Researcher: The target is a DUF2913 family protein from Shewanella.

Target sequence: MNTQTYNEAILELATAGLQALEEFNVTASVKTPTTRSHFICHWMVNALKNKHFPKLVANDLTLWIRQARSQGTSTDLPSILFKIKNQYTLIKDKQQGLGLGLTTFITQLEQEDWIIIKDQSLSPQLKLKLNSHGRSSLIISENDYFHNIQNDELIKPVTLYIRADETILVAKALKHHLLLTLGNKKASFIKHHKAYHVWPSNLAPTLSLLA

Starting minibinder: ESVIERAERLIERSRQLLREFRRTAGLSPAARRRAFLQGLAGFREVARELRRAKREVEASSSGSEESREDLRALQQAHLQASFYFQEFLRAFDQ

Folding the sequences together gives this model.
Amino acid sequence: MNTQTYNEAILELATAGLQALEEFNVTASVKTPTTRSHFICHWMVNALKNKHFPKLVANDLTLWIRQARSQGTSTDLPSILFKIKNQYTLIKDKQQGLGLGLTTFITQLEQEDWIIIKDQSLSPQLKLKLNSHGRSSLIISENDYFHNIQNDELIKPVTLYIRADETILVAKALKHHLLLTLGNKKASFIKHHKAYHVWPSNLAPTLSLLA
Amino acid sequence: ESVIERAERLIERSRQLLREFRRTAGLSPAARRRAFLQGLAGFREVARELRRAKREVEASSSGSEESREDLRALQQAHLQASFYFQEFLRAFDQ
């Protein structure tokens, strides 16, 4: 029986969509950002209707179709697929050593003048407050940092509470082969810091943030 | 050094770190940031020592009342060090 991961399904989807777009670009008489985005939206509608891809990614298709219909070409569906293909291809064969990758990433951020806190217990009752004075900061609980990373491997998900430019954050994490998912708004109890997750083997159940 | 003596020493070190940082209140922003980073490294060392002590007590496998008392002392030291660390962050906020 097929036990396809989310990563495999979303990479397959993005690859197929970009291939279809390449065929469109070769045969179409009008090739503008608008016509390309409209083509991809239509392609996604057909893919969802005909169940070309697993349920794992059906919500992504539904969301993108809805966004494209309400926001037009500003959604830039081809760019989304391109980022997915690049990002998920980059990490496809980098599923081991993510604990070392994560600790190296955090060390590099500190060398780049980020404030790092990794030695404190975190709970909703302890309202940790950090004023970074205009600098980026990353907070990880002592438990996550010292127990969910074993023998250079990430064995359980970790939560990172980060105050930084998200585009820069995602790009830096990708250089260490780390995919980040964004937690919900109520996942962070640390003022001015968003909650992000890193999953063992980069195997998140949902789409990771795109650079 | 006993576990309880170690716990007390680490609480006192945390208090000292906070006190030393508070003395920097009149310095330039750059000097205060350097002092903050030094304090942060100090608090990291306290936390590392507390984790080590806890692992050593747990590895003894005694399960005795004395081992439970030692773990309680280390937990109290952890809470007190966390209090001083929160005050340290508040002092930097100013």

Modeller: All structures here are computed, and every verdict on binding rests on a prediction of the interface, not a measurement.

Researcher: What does Q86R do, in the binder's third helix?

Modeller: It is expected to hurt badly. Q86 only grazes the target's L126 and L128, and with arginine no reliable pose emerges. A long, charged side chain may sit poorly beside those leucines. The starting design remains our reference.

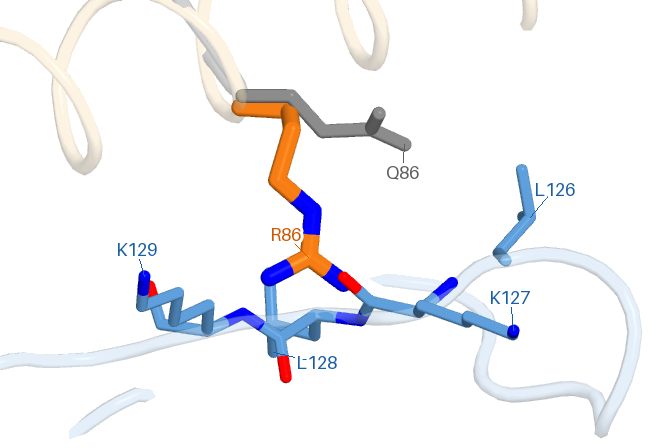
Q86R overlaid on the reference pose near target L126 and L128, with the old side chain gray, the new one orange and target residues blue. Throughout, dashed lines are the polar contacts of just the one model drawn; the description keeps to bonds found in a majority of the models.

Researcher: And R33F, in the second helix?

Modeller: This mutation is predicted to be very harmful. R33 forms a salt bridge with the target's D113, hydrogen-bonds to its backbone, and rests against target R135 despite their like charges. Phenylalanine can make neither polar interaction, which may be why the mutant has no dependable placement.

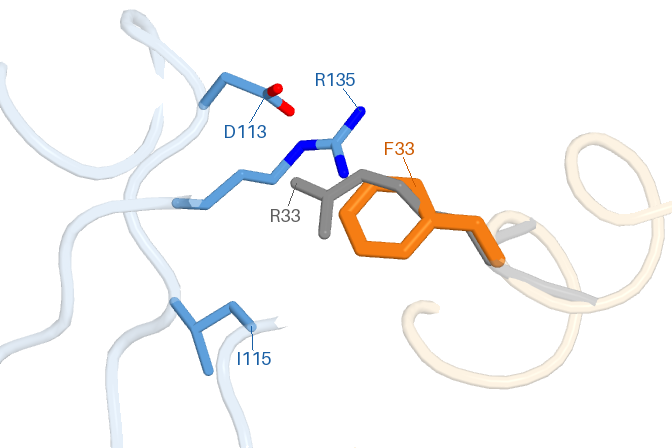
R33F overlaid on the reference pose, with target D113, I115 and R135.

Researcher: What about R33Q together with L89K?

Modeller: The pair is expected to hurt severely. Glutamine gives up the charge that pairs with target D113, while lysine puts a charge where L89 lies against target I117 and L128. The mutant's pose is uncertain, and either mutation could be responsible.

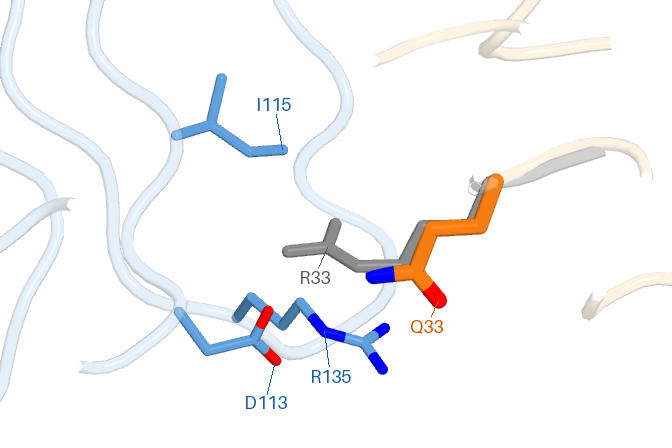
R33Q overlaid on the reference pose, with target D113, I115 and R135.

Researcher: How does Q86T with F92L fare?

Modeller: It is predicted to be strongly harmful. F92 lies against the target's H133 and hydrogen-bonds to it through the binder's backbone, whereas leucine only brushes L130 and H133. T86 hardly reaches target L126, the binder shifts, and its D93 stops packing against target N131. Losing the aromatic ring may matter, but this mutant doesn't isolate it.

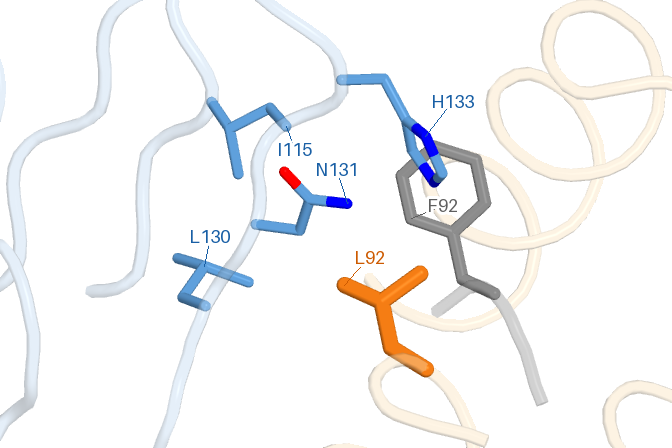
F92L beside target L130, N131 and H133.

Researcher: Suppose we combine R44E and R51K.

Modeller: Expect that to hurt a great deal. R44 forms a salt bridge with target E110, bonds to the I116 backbone and packs against D119. R51 pairs with target D119 and E142 and leans on F146. The mutant docks differently, with E44 against target P124 and K51 holding no consistent contact. Reversing a charge beside this acidic patch is a plausible cause, though the lysine may contribute.

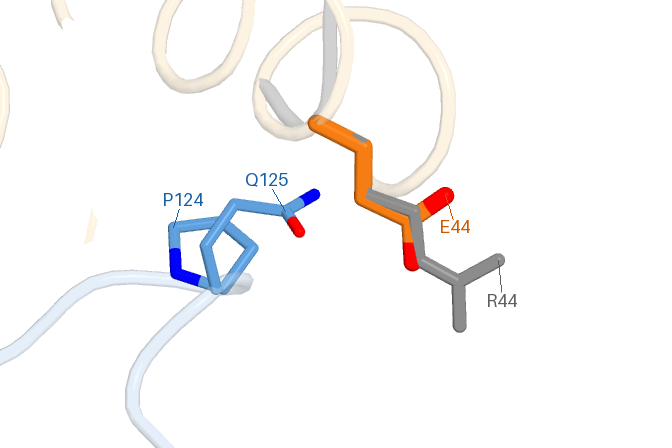
R44E near target P124 and Q125, with the old binder overlaid on the new pose.

Researcher: What happens with F85V and F92V?

Modeller: Together they are predicted to be highly harmful. F85 covers the target's I117 and Q120, and F92 covers H133. No convincing complex forms with the valines, perhaps because they are too short to replace the rings and less suited to a helix.

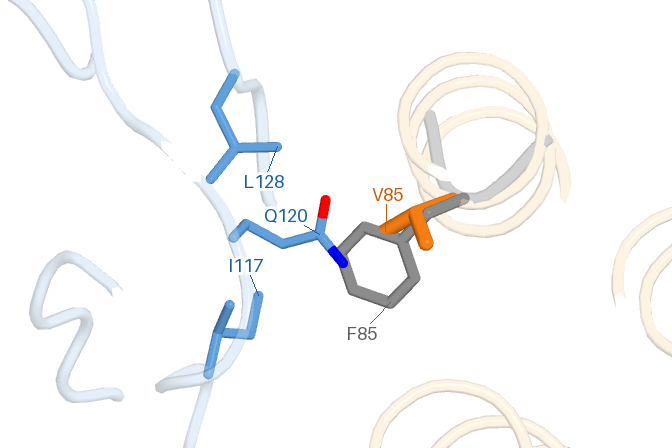
F85V overlaid on the reference pose, with target I117, Q120 and L128.

Researcher: And F92W by itself?

Modeller: That is expected to help. Tryptophan keeps the packing against target H133 and adds a hydrogen bond to the backbone of N131. Its ring carries an NH donor that phenylalanine lacks, which likely explains the gain. This mutant becomes the reference.

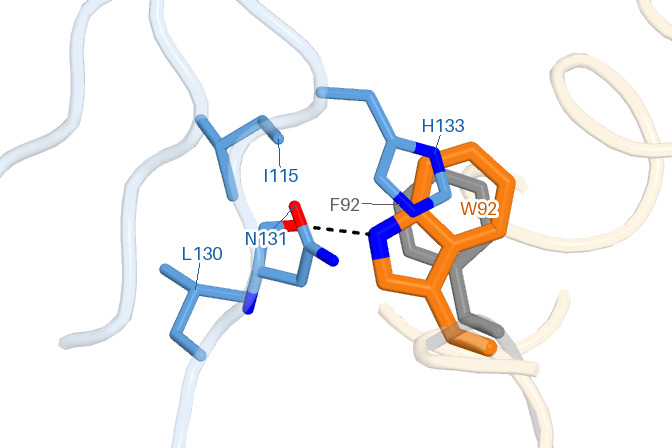
F92W beside target L130, N131 and H133.

Researcher: On that background, what does R44S do?

Modeller: The prediction is that it is harmful. In this reference, R44 forms salt bridges with the target's E110 and D119, bonds to the I116 backbone and packs against K118 and D119. Serine manages only a hydrogen bond to D119, so arginine's reach and charge both seem useful.

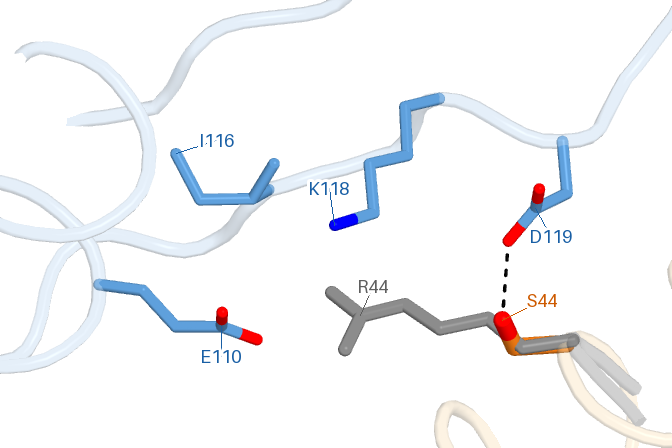
R44S among target E110, I116, K118 and D119.

Researcher: How about L40Y, a turn earlier in that helix?

Modeller: It is expected to hurt considerably. L40 lightly touches the target strand at I115, I116 and I117, and tyrosine leaves the binder without a trustworthy pose. A light contact need not mean spare room, and the larger ring may crowd the strand.

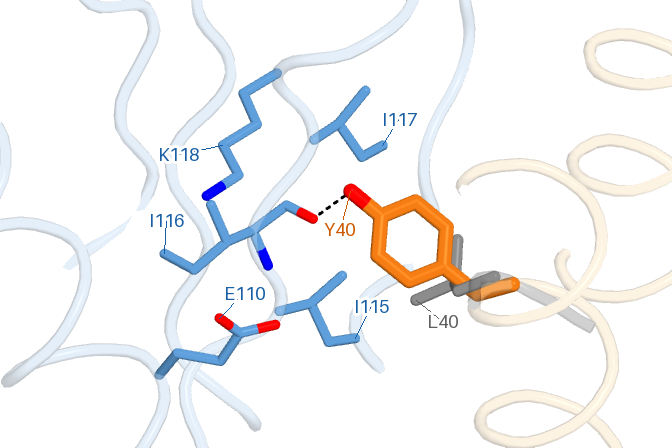
L40Y beside target I115, I116 and I117.

Researcher: What if R44N comes with W92S?

Modeller: That combination is predicted to be very harmful. N44 just skims target D119 and Q120, without arginine's salt bridges. S92 bonds to target N131 through its own backbone but loses the ring's packing on H133. The binder shifts, gaining contacts such as L40 with target I117 and losing others, including L89 with I117. The blame can't be divided between the mutations.

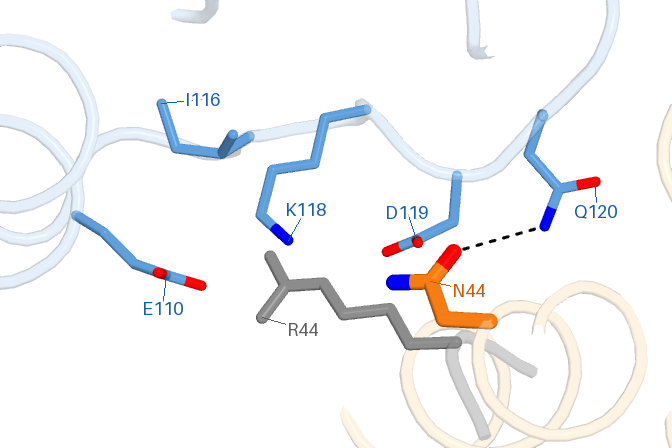
R44N among target E110, I116, D119 and Q120.

Researcher: What is the effect of L89M?

Modeller: It is expected to hurt markedly. Leucine packs against the target's I117 and L128, while methionine keeps I117 but trades L128 for L130. The binder's F85 also loses target L128, and D93 leaves target N131 for K129. Leucine's branched shape may hold this region in place in a way that hydrophobicity alone cannot.

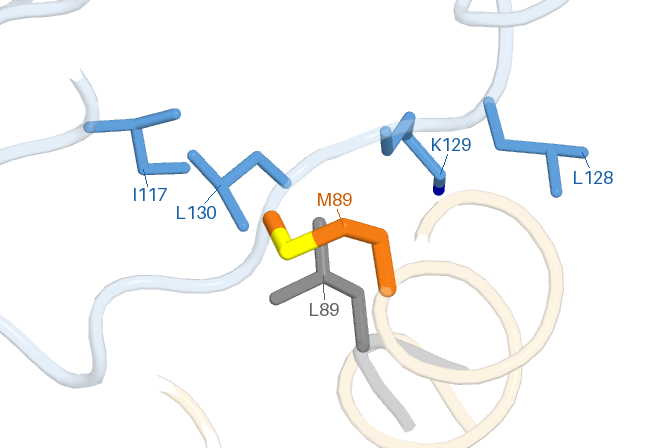
L89M beside target I117, L128 and L130.

Researcher: And A47V, in the second helix?

Modeller: Valine there is predicted to be highly harmful. It packs against target D119 as alanine does, but the binder's R51 loses its salt bridge to D119, H78 its hydrogen bond to target S121, and F85 its contact with target L128. The extra bulk probably disturbs a close fit.

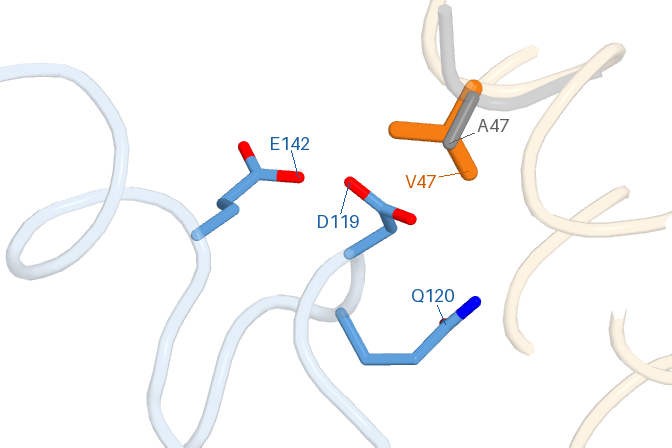
A47V beside target D119, Q120 and E142.

Researcher: What do H78K and D93N do together?

Modeller: They are predicted to be helpful. K78 exchanges histidine's hydrogen bond to target S121 for a salt bridge with E142. D93 bonds to and packs against target N131, whereas N93 bonds to the backbones of K129 and N131 and packs against L130 and N131. Unlike aspartate, its amide can donate hydrogen bonds. The binder's F85 loses target L128, and neither mutation can take sole credit. Both join W92 in the reference.

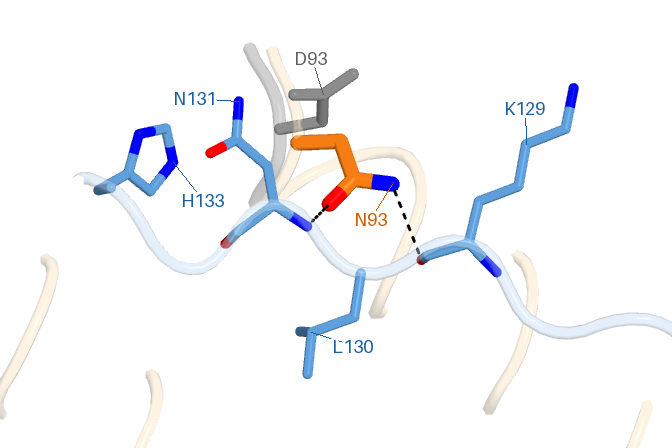
D93N beside target K129, L130 and N131.

Researcher: From there, what about R44Y with Q86W?

Modeller: This mutant is expected to hurt substantially. Y44 keeps the bond to the target's I116 backbone and the packing on K118, but not the salt bridges to E110 and D119. W86 packs against target L126 and L128, which glutamine only grazes. Elsewhere, the binder's F43 gains a backbone hydrogen bond to target Q120, while F36 loses target I115 and N93 stops packing on target N131. The added contacts apparently don't offset the losses.

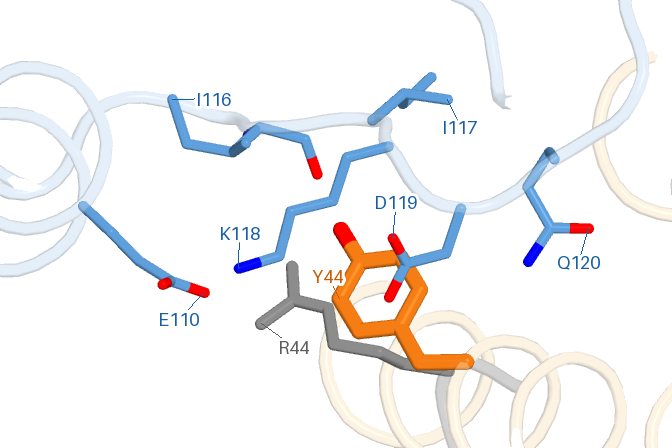
R44Y among target E110, I116, K118 and D119.

Researcher: And N93S alone?

Modeller: It is predicted to be severely harmful, and no credible pose remains. Serine is probably too short to reproduce asparagine's bonds to the backbones of target K129 and N131.

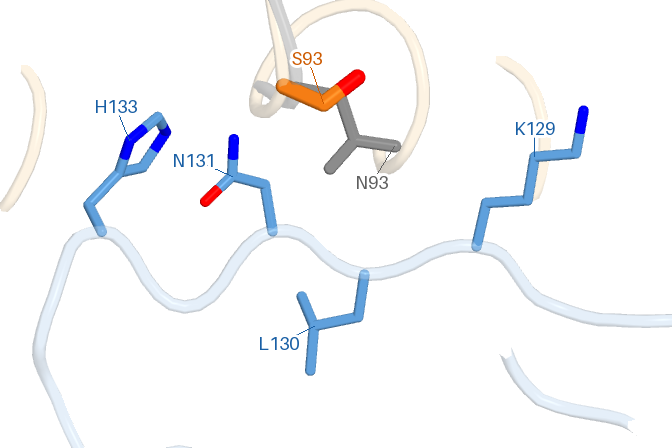
N93S overlaid on the reference pose, with target K129, L130 and N131.

Researcher: Which design comes out best overall?

Modeller: The one carrying H78K, F92W and D93N. Its interface is modelled with confidence, and it is predicted to bind far better than the start.

Final sequence: ESVIERAERLIERSRQLLREFRRTAGLSPAARRRAFLQGLAGFREVARELRRAKREVEASSSGSEESREDLRALQQAKLQASFYFQEFLRAWNQ

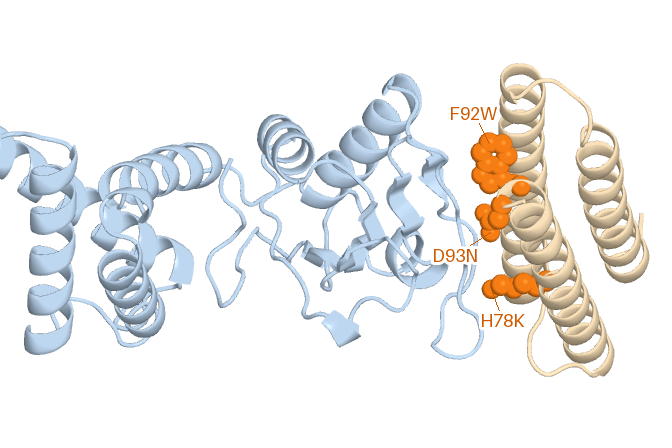
The final complex, with the target pale blue, the binder pale orange and the side chains at 78, 92 and 93 as orange spheres.

Researcher: So what does this target want from a binder?

Modeller: The predictions favor long, positive side chains facing its acidic residues: binder R33 at D113, R44 at E110 and D119, R51 at D119 and E142, and K78 at E142. They favor hydrophobic cover for its strand, with binder F36 on I115, F85 on I117, and L89 on I117 and L128. Along the target's loop from K129 to H133, they favor an aromatic donor at binder position 92 and an amide at 93. Support for R51, K78 and F85 comes only from contacts and paired mutations.

They argue against removing the charge at binder positions 33 or 44, adding bulk at 40 or 47, arginine at 86, methionine at 89, and shrinking the side chains at 92 or 93.